# A minibinder on the loops of an SH3 domain-containing protein

The surface in question is made mostly of loops, with a small contribution from a strand, and it mixes aromatic side chains with arginines and lysines. It belongs to the target, an SH3 domain-containing protein from Enterobacterales. The binder is a three-helix minibinder of 63 residues.

Target sequence: MRIFVVLTTFLLVSFNCFSQTQCEEKDNLAQQKGVRFDSYNNGFSVTGHGRLYFYSAPDVACKNKDTFIVPGDVVNAYLDFNGYYSVMYFRGDGSQVEGWVKSSRLKENGTGNGPKQ

Starting binder: QPIPISEIDPEEFEDFLRWASEKMGMSPEEATAAAIAAAQSGEAEDSEELFNRLAERLERQNQ

Computed backbone of the complex, before any changes:
Amino acid sequence: MRIFVVLTTFLLVSFNCFSQTQCEEKDNLAQQKGVRFDSYNNGFSVTGHGRLYFYSAPDVACKNKDTFIVPGDVVNAYLDFNGYYSVMYFRGDGSQVEGWVKSSRLKENGTGNGPKQ
Amino acid sequence: QPIPISEIDPEEFEDFLRWASEKMGMSPEEATAAAIAAAQSGEAEDSEELFNRLAERLERQNQ
């Protein structure tokens, strides 16, 4: 009876570690291989229709269904990889959201957040 | 490259149905048929792109 309880507890702990690594590995690769934007001119506006979801990596399987922005919102882009831009979005309360979004929904707006020329 | 029905995100589909009813005056049946046809057309690579492209097309037709 004691041996059975210990085995059950061990299996539950092991399951949690397995599910988190795929998108982290894909994000690491994209961070290494992505093409950098010039931070002086990295401002983009969301275009098109509907929600623009954040992804934890530039892969369709890594969508964060709880985190999105809408047309008219603005972001700063940092990396271009596999049809996604890594971006930062500032909420109205000053908090930040970072992640990947599909680049087809973004248009340059002539702004940036990098150092002076 | 058609999108299988199983790969259509239910939350994105519900958001589309709401938008279609409120902005385009479409019944759920009409909006569902449009979504299925768009998924079968292969114009989009995933559910998010599907509904963005479909919504843009429907707005153009409604003008």

All structures here are computed rather than measured, as is every verdict on whether binding rises, falls or holds. Each trial makes substitutions in the parent, meaning the best binder so far, and is compared with it.

## Helix 3 and helix 1 of the binder

Trial 1 evaluates Asn52Leu, Glu56Tyr and Glu59Gln, all in helix 3. The starting design has no reliable placement on the target, so the old residues have no assignable partners. This binder is predicted to bind more weakly than the parent. It cannot be placed reliably either, which leaves no contacts to explain the loss. The parent stays.

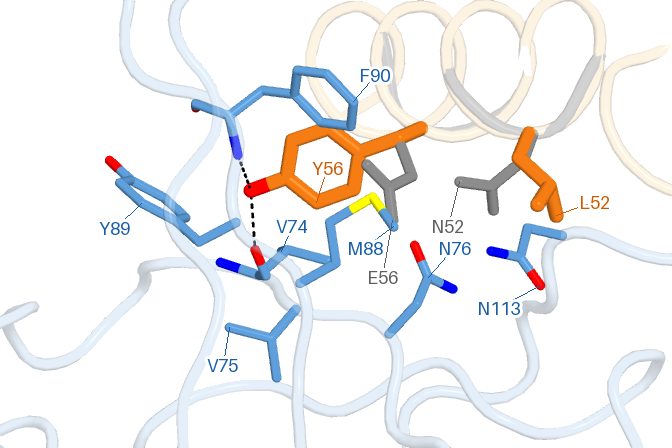
Asn52Leu and Glu56Tyr, with the old binder laid onto the new pose, old side chains in gray, new ones in orange, and target Val74, Val75, Asn76, Met88, Tyr89, Phe90 and Asn113 in blue. Dashes in these pictures mark polar contacts in a single prediction; only those that persist from model to model count as bonds in the text.

Trial 2 makes Asp15Glu in helix 1 and Glu56Ser in helix 3, again with no known contacts to start from. The prediction for this variant is that it binds the target better. A defined pose appears, in which binder Glu15 forms a salt bridge with target Arg51 and binder Ser56 grazes target His49. The longer acid may reach the arginine more easily in this background, though the two substitutions cannot be separated. Both carry forward.

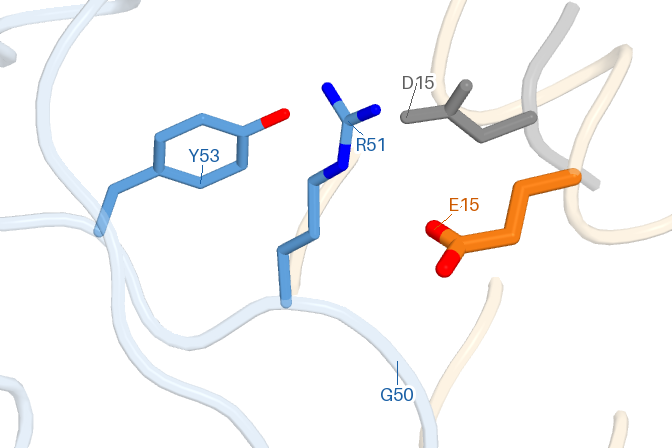
Asp15Glu beside target Gly50, Arg51 and Tyr53.

## The binder's acidic face

Trial 3 combines Glu11Lys, Glu49Ser and Glu59Asp. In the parent, Glu11 of helix 1 pairs with target Arg51. In helix 3, Glu49 brushes target Lys102, while Glu59 hydrogen-bonds to target His49 and rests against it. The predicted effect on binding is negative. The pose becomes uncertain, perhaps because aspartate, one methylene shorter, falls short of the histidine, although any of the three could contribute. None is kept.

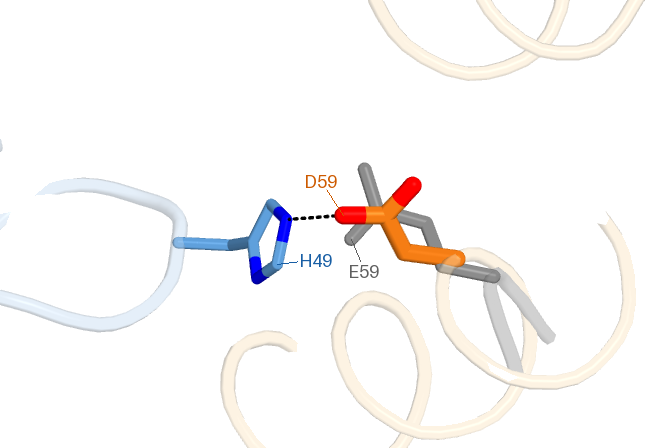
Glu59Asp beside target His49.

Trial 4 makes Glu12Gln in helix 1 and Glu48Asp in helix 3. Binder Glu12 lies against target Tyr53 and hydrogen-bonds to it. Binder Glu48 also lies against that tyrosine, hydrogen-bonds to its backbone and to target Tyr55, and forms salt bridges with target Lys63 and Lys102. With these substitutions, predicted binding goes down sharply, and no dependable pose remains. Both look conservative, but one removes a charge and the other shortens a side chain that probably needs its full reach to meet its partners. The parent is unchanged.

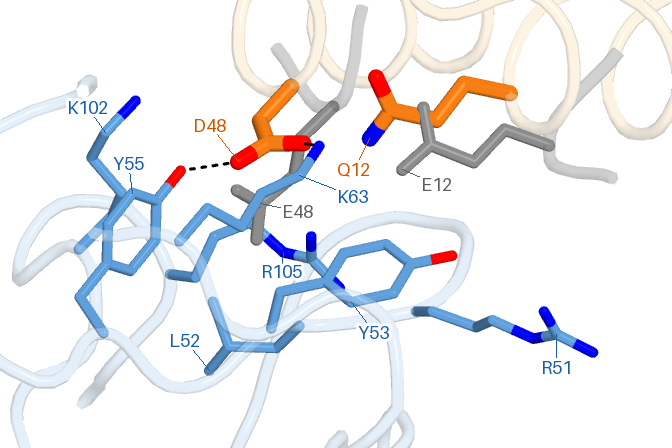
Glu48Asp and Glu12Gln among target Arg51, Leu52, Tyr53, Tyr55, Lys63, Lys102 and Arg105.

## Helix 1 opposite target Arg51 and Tyr53

Trial 5 pairs Glu11Lys with Arg60Glu. Binder Glu11 has its salt bridge to target Arg51, whereas binder Arg60, in helix 3, makes no lasting contact. After these substitutions, modelled binding improves greatly, and the variant becomes the parent. The new Lys11 only skims target Arg51 and the new Glu60 finds no steady partner, so the contacts do not explain the gain. The salt bridge from position 11 is evidently dispensable, which shifts suspicion in trial 3 toward the other substitutions.

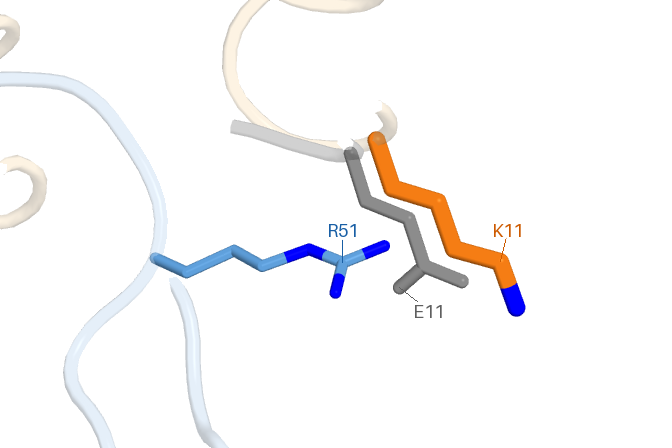
Glu11Lys beside target Arg51.

Trial 6 evaluates Lys11Pro with two reversions, Glu15Asp and Ser56Glu. In the parent, Lys11 skims target Arg51, Glu15 forms a salt bridge with it, and Ser56 grazes target His49. This binder is predicted to bind more strongly than the parent, and replaces it. Its Pro11 keeps the light touch on the arginine, Asp15 keeps the salt bridge, and Glu56 brushes target Gly48 and His49. Elsewhere, binder Glu48 settles against target Leu52 and loses its salt bridge to target Lys63. Either acid can therefore serve at position 15. Proline may steady the first turn of helix 1, but its effect is not isolated.

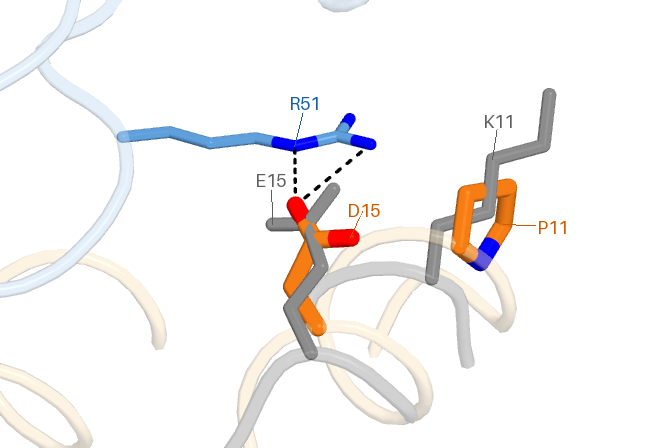
Glu15Asp and Lys11Pro beside target Arg51.

Trial 7 makes Glu12Asp and Ser21Arg in helix 1. Binder Glu12 rests against target Tyr53, and binder Ser21 has no stable partner on the target. The computed verdict on this variant is that it binds about the same. Its Asp12 still lies against the tyrosine and hydrogen-bonds to it, Arg21 stays unengaged, and Glu48 regains the salt bridge to target Lys63. A shorter acid seems acceptable at position 12, but without a gain the parent stays.

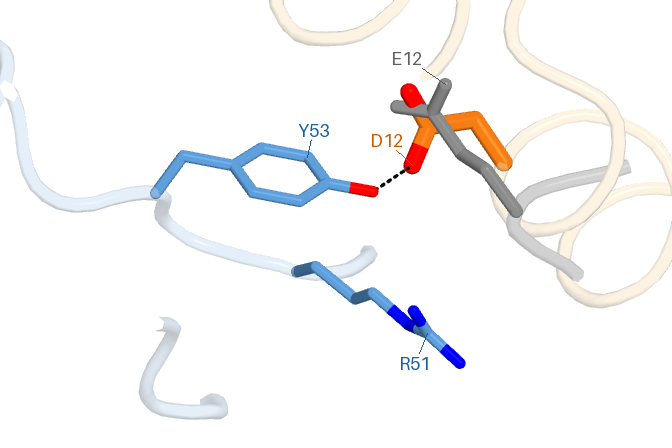
Glu12Asp beside target Arg51 and Tyr53.

## The site between target Tyr53, Tyr55 and Lys102

Trial 8 combines Glu48Val and Glu59Asp. Binder Glu48 nestles against target Leu52, Tyr53 and Lys102, with hydrogen bonds to the Tyr53 backbone and Tyr55 and a salt bridge to Lys102. Binder Glu59 hydrogen-bonds to target His49. The predicted effect on binding is strongly negative, and the binder loses its defined placement. Valine can neither accept side-chain hydrogen bonds nor pair with lysine, a likely cause, although the shorter acid at position 59 may add to the loss. Both are dropped.

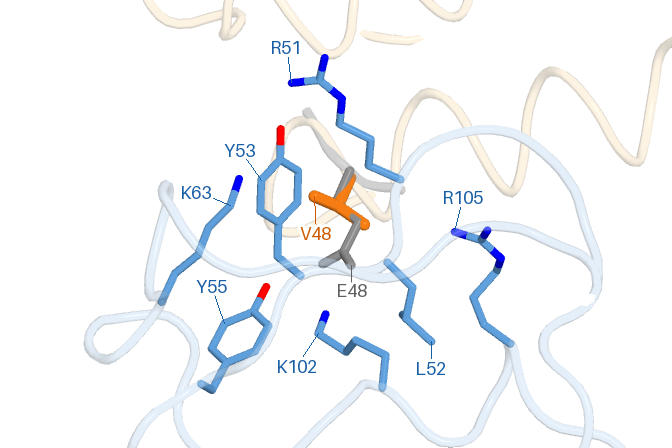
Glu48Val among target Arg51, Leu52, Tyr53, Tyr55, Lys63, Lys102 and Arg105.

Trial 9 makes Glu12Phe and Glu48Arg, replacing the binder glutamates that lie against target Tyr53. With this pair, computed binding goes down steeply, and the pose is no longer trustworthy. Arginine would put a positive charge beside target Lys102, where a carboxylate was paired, so repulsion is plausible. Any ring stacking that phenylalanine might offer does not rescue the variant. The parent stands.

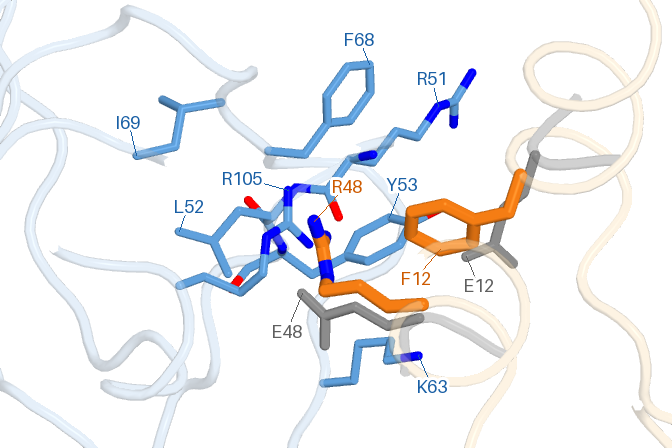
Glu48Arg and Glu12Phe, with the variant laid onto the parent's pose, near target Arg51, Leu52, Tyr53, Lys63, Phe68, Ile69 and Arg105.

Trial 10 joins Ser47Leu to Glu48Arg in helix 3. Binder Ser47 only brushes target Lys63, while binder Glu48 holds its network with the target's tyrosines and Lys102. After these substitutions, predicted binding deteriorates greatly, again with no settled pose, and the variant is set aside. Glu48Arg is common to this trial and the previous one, which points to the charge reversal without isolating it.

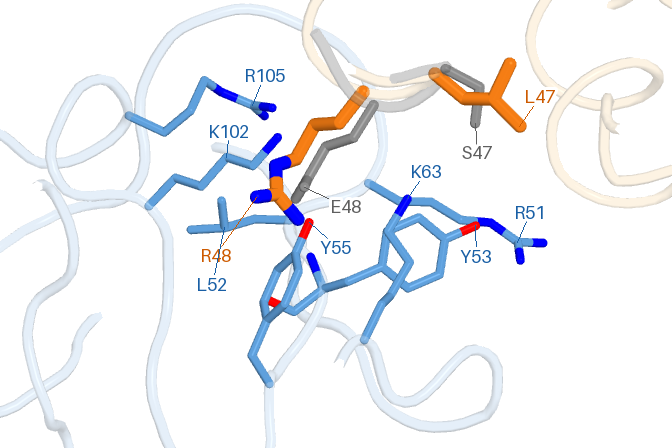
Glu48Arg and Ser47Leu, with the variant laid onto the parent's pose, near target Leu52, Tyr53, Tyr55, Lys63 and Lys102.

## Around target His49 and Arg51

Trial 11 evaluates Asp15Glu and Trp19His in helix 1. Binder Asp15 pairs with target Arg51, and binder Trp19 leans on target His49. This binder is predicted to bind far more weakly than the parent, and has no reliable pose. Since glutamate at position 15 made the salt bridge in earlier parents, the likelier cause is the exchange of a broad indole for a smaller, more polar ring. Neither is kept.

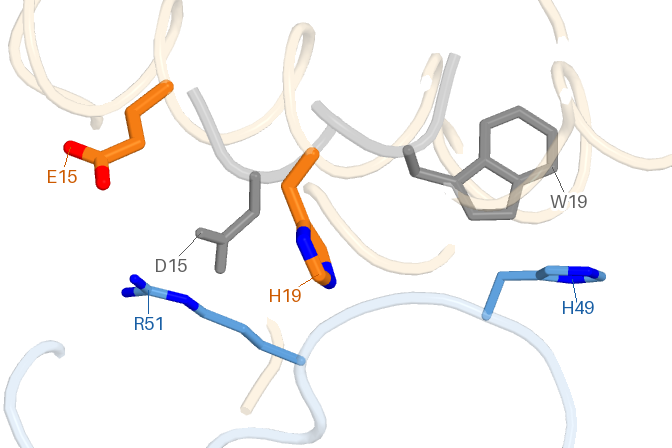
Asp15Glu and Trp19His, with the variant laid onto the parent's pose, beside target His49 and Arg51.

Trial 12 makes Asp15Val and Asn52Leu. Binder Asp15 has its salt bridge to target Arg51, and binder Asn52 hydrogen-bonds to the backbone of target His49 while resting against target Arg105. The prediction here is that the variant binds much worse. Its placement is uncertain. Neither hydrocarbon side chain can make the polar interaction it replaces, and valine also suits helices poorly, so either could be responsible. The parent remains.

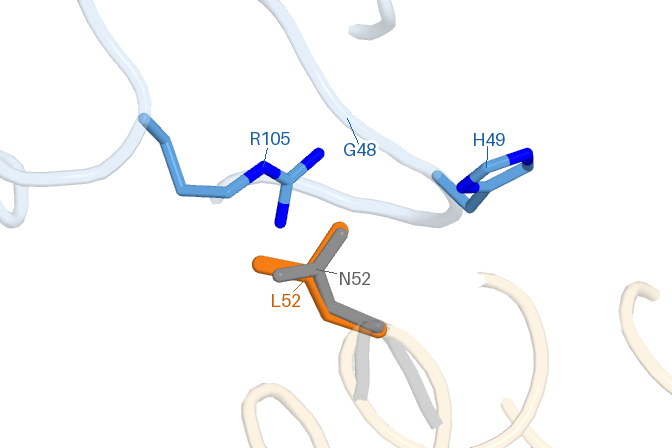
Asn52Leu, with the variant laid onto the parent's pose, beside target Gly48, His49 and Arg105.

Trial 13 combines Glu12Met, Ala55Ser and Glu59Gln. Binder Glu12 lies against target Tyr53. In helix 3, Ala55 and Glu59 both press on target His49, the glutamate adding a hydrogen bond. The modelled effect on binding is strongly negative, with no clear pose. Removing two acids may weaken attraction to this basic surface, and the serine's share is unknown. All three are discarded.

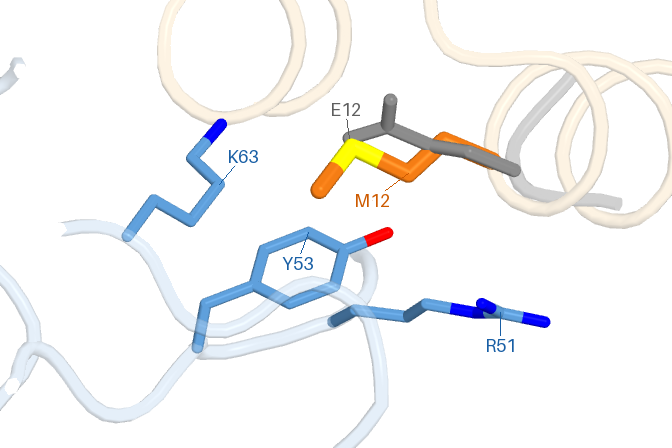
Glu12Met, with the variant laid onto the parent's pose, near target Arg51, Tyr53 and Lys63.

Trial 14 makes Ile5Phe in a loop, Ala33Asp in helix 2 and Ala55Gly in helix 3. Of the old residues, only Ala55 steadily touches the target, at His49. With these substitutions, predicted binding goes up, and all three carry forward. Binder Gly55 now just grazes the histidine, while binder Glu56 gains a backbone hydrogen bond to it. Removing the methyl group may let the histidine sit closer to the helix. The new Phe5 and Asp33 make no lasting target contact, but could act through the fold or overall charge.

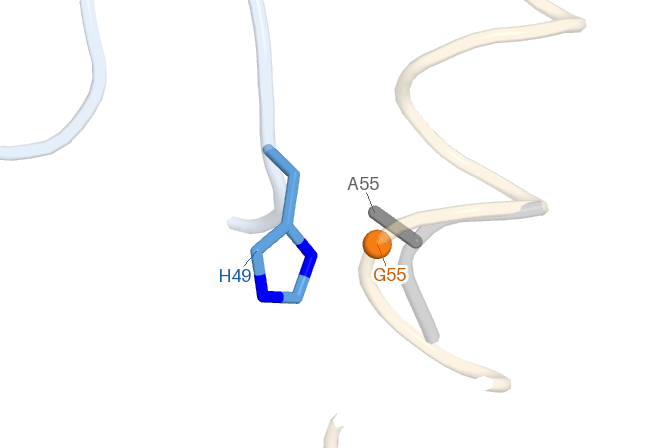
Ala55Gly beside target His49.

## Polar contacts along the target loop from His49 to Tyr53

Trial 15 combines Glu12Leu, Glu56Asp and Glu59Asp. Binder Glu12 now lies against target Arg51 and Tyr53 and hydrogen-bonds to the tyrosine. Binder Glu56 and Glu59 both rest on target His49 and hydrogen-bond to it, the former through backbone. After these substitutions, computed binding deteriorates greatly and the pose becomes unreliable. Leucine cannot supply the bond to tyrosine, and the shorter acids may fit the histidine less well. The parent stays.

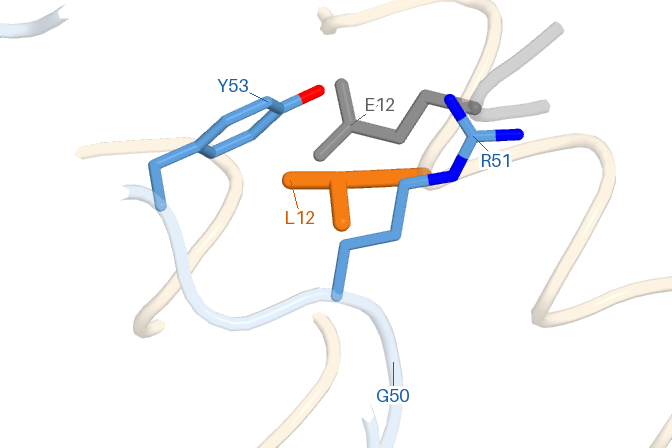
Glu12Leu beside target Gly50, Arg51 and Tyr53.

Trial 16 evaluates Glu12Gln, Asp46His and Glu59Lys. Binder Asp46, in the loop before helix 3, forms salt bridges with target Lys63 and Lys102, while the two glutamates hold target Tyr53 and His49 respectively. This binder is predicted to bind far more weakly than the parent, and cannot be placed with confidence. Losing three acids and adding a lysine probably spoils the charge match with the target. None carries forward.

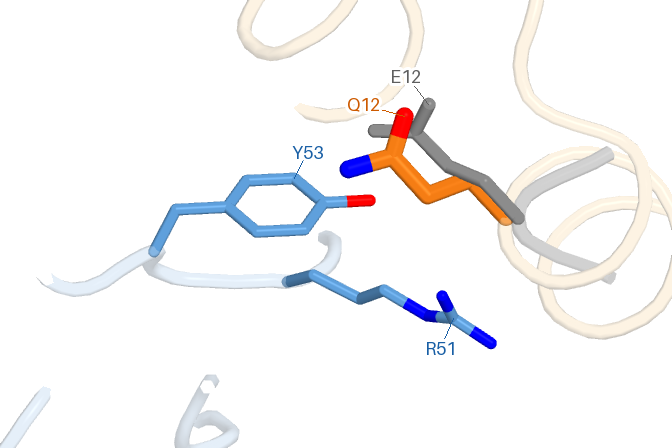
Glu12Gln, with the variant laid onto the parent's pose, beside target Arg51 and Tyr53.

Trial 17 makes Glu12Asp and Asn52Glu. Binder Glu12 touches target Arg51 and Tyr53, and binder Asn52 bonds to the backbone of target His49 and leans on target Arg105. This variant is expected to bind much worse, and it has no firm pose. Aspartate at position 12 was tolerated in trial 7, so Asn52Glu is the stronger suspect. Glutamate is longer and lacks the amide's hydrogen-bond donor, which may matter more than a charge near the arginine. The parent is retained.

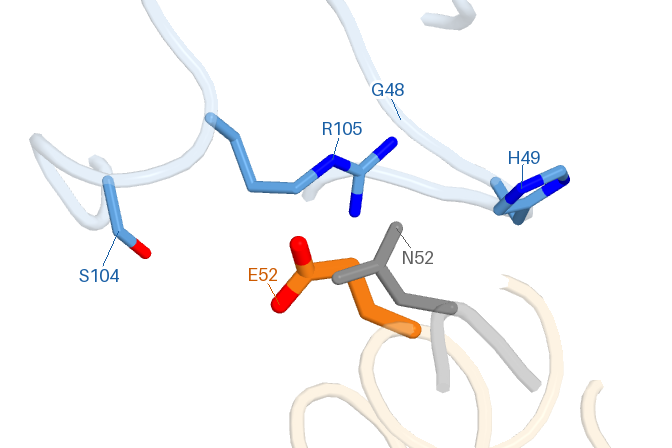
Asn52Glu among target Gly48, His49, Ser104 and Arg105.

Trial 18 pairs Pro11Ser with Glu59Ile. Binder Pro11 makes a backbone hydrogen bond to target Arg51, and binder Glu59 rests on target His49 and hydrogen-bonds to it. The predicted effect on binding is strongly negative, and the placement is again doubtful. Isoleucine's side chain cannot hydrogen-bond to the histidine, and serine may loosen the start of helix 1. Both are dropped.

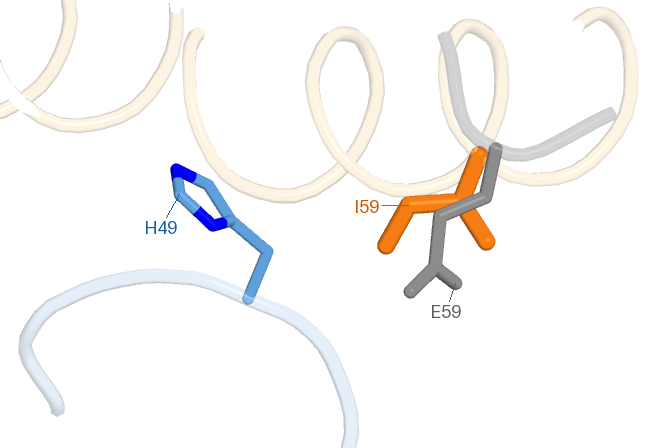
Glu59Ile beside target His49.

## The whole interface

The best design is the variant from trial 14, predicted to bind far better than the start and modelled with a confident interface.

Final binder: QPIPFSEIDPPEFEDFLRWASEKMGMSPEEATDAAIAAAQSGEAEDSEELFNRLGERLEEQNQ

It differs from the start by Ile5Phe, Glu11Pro, Ala33Asp, Ala55Gly and Arg60Glu. Most of its contacting side chains were present from the outset, so the gains may come from how those side chains are presented.

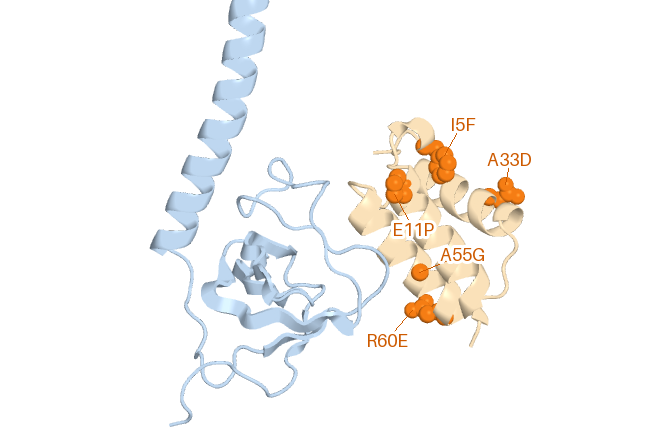
The final complex, with the target in pale blue, the binder in pale orange and side chains that differ from the start as orange spheres.

The predictions favor an acidic binder face against this basic, aromatic patch. Binder Glu48 is central, reaching the target's Tyr53 backbone, Tyr55 and Lys102, while binder Asp46 pairs with target Lys63 and Lys102. Target Arg51 takes salt bridges from the binder's loop residue Asp9 and from an acid of either length at position 15, plus a backbone hydrogen bond from binder Pro11. An acid at binder position 12 suits target Tyr53. Around target His49, the favored binder residues are a large aromatic at 19, asparagine at 52, glycine at 55 and glutamates at 56 and 59.

The predictions disfavor variants that shorten Glu48, make it hydrophobic or reverse its charge, as well as those that remove the acid at binder position 12, 15 or 46, or replace Trp19, Asn52 or Glu59. Every trial changes several residues together, so each preference for a single position remains an inference.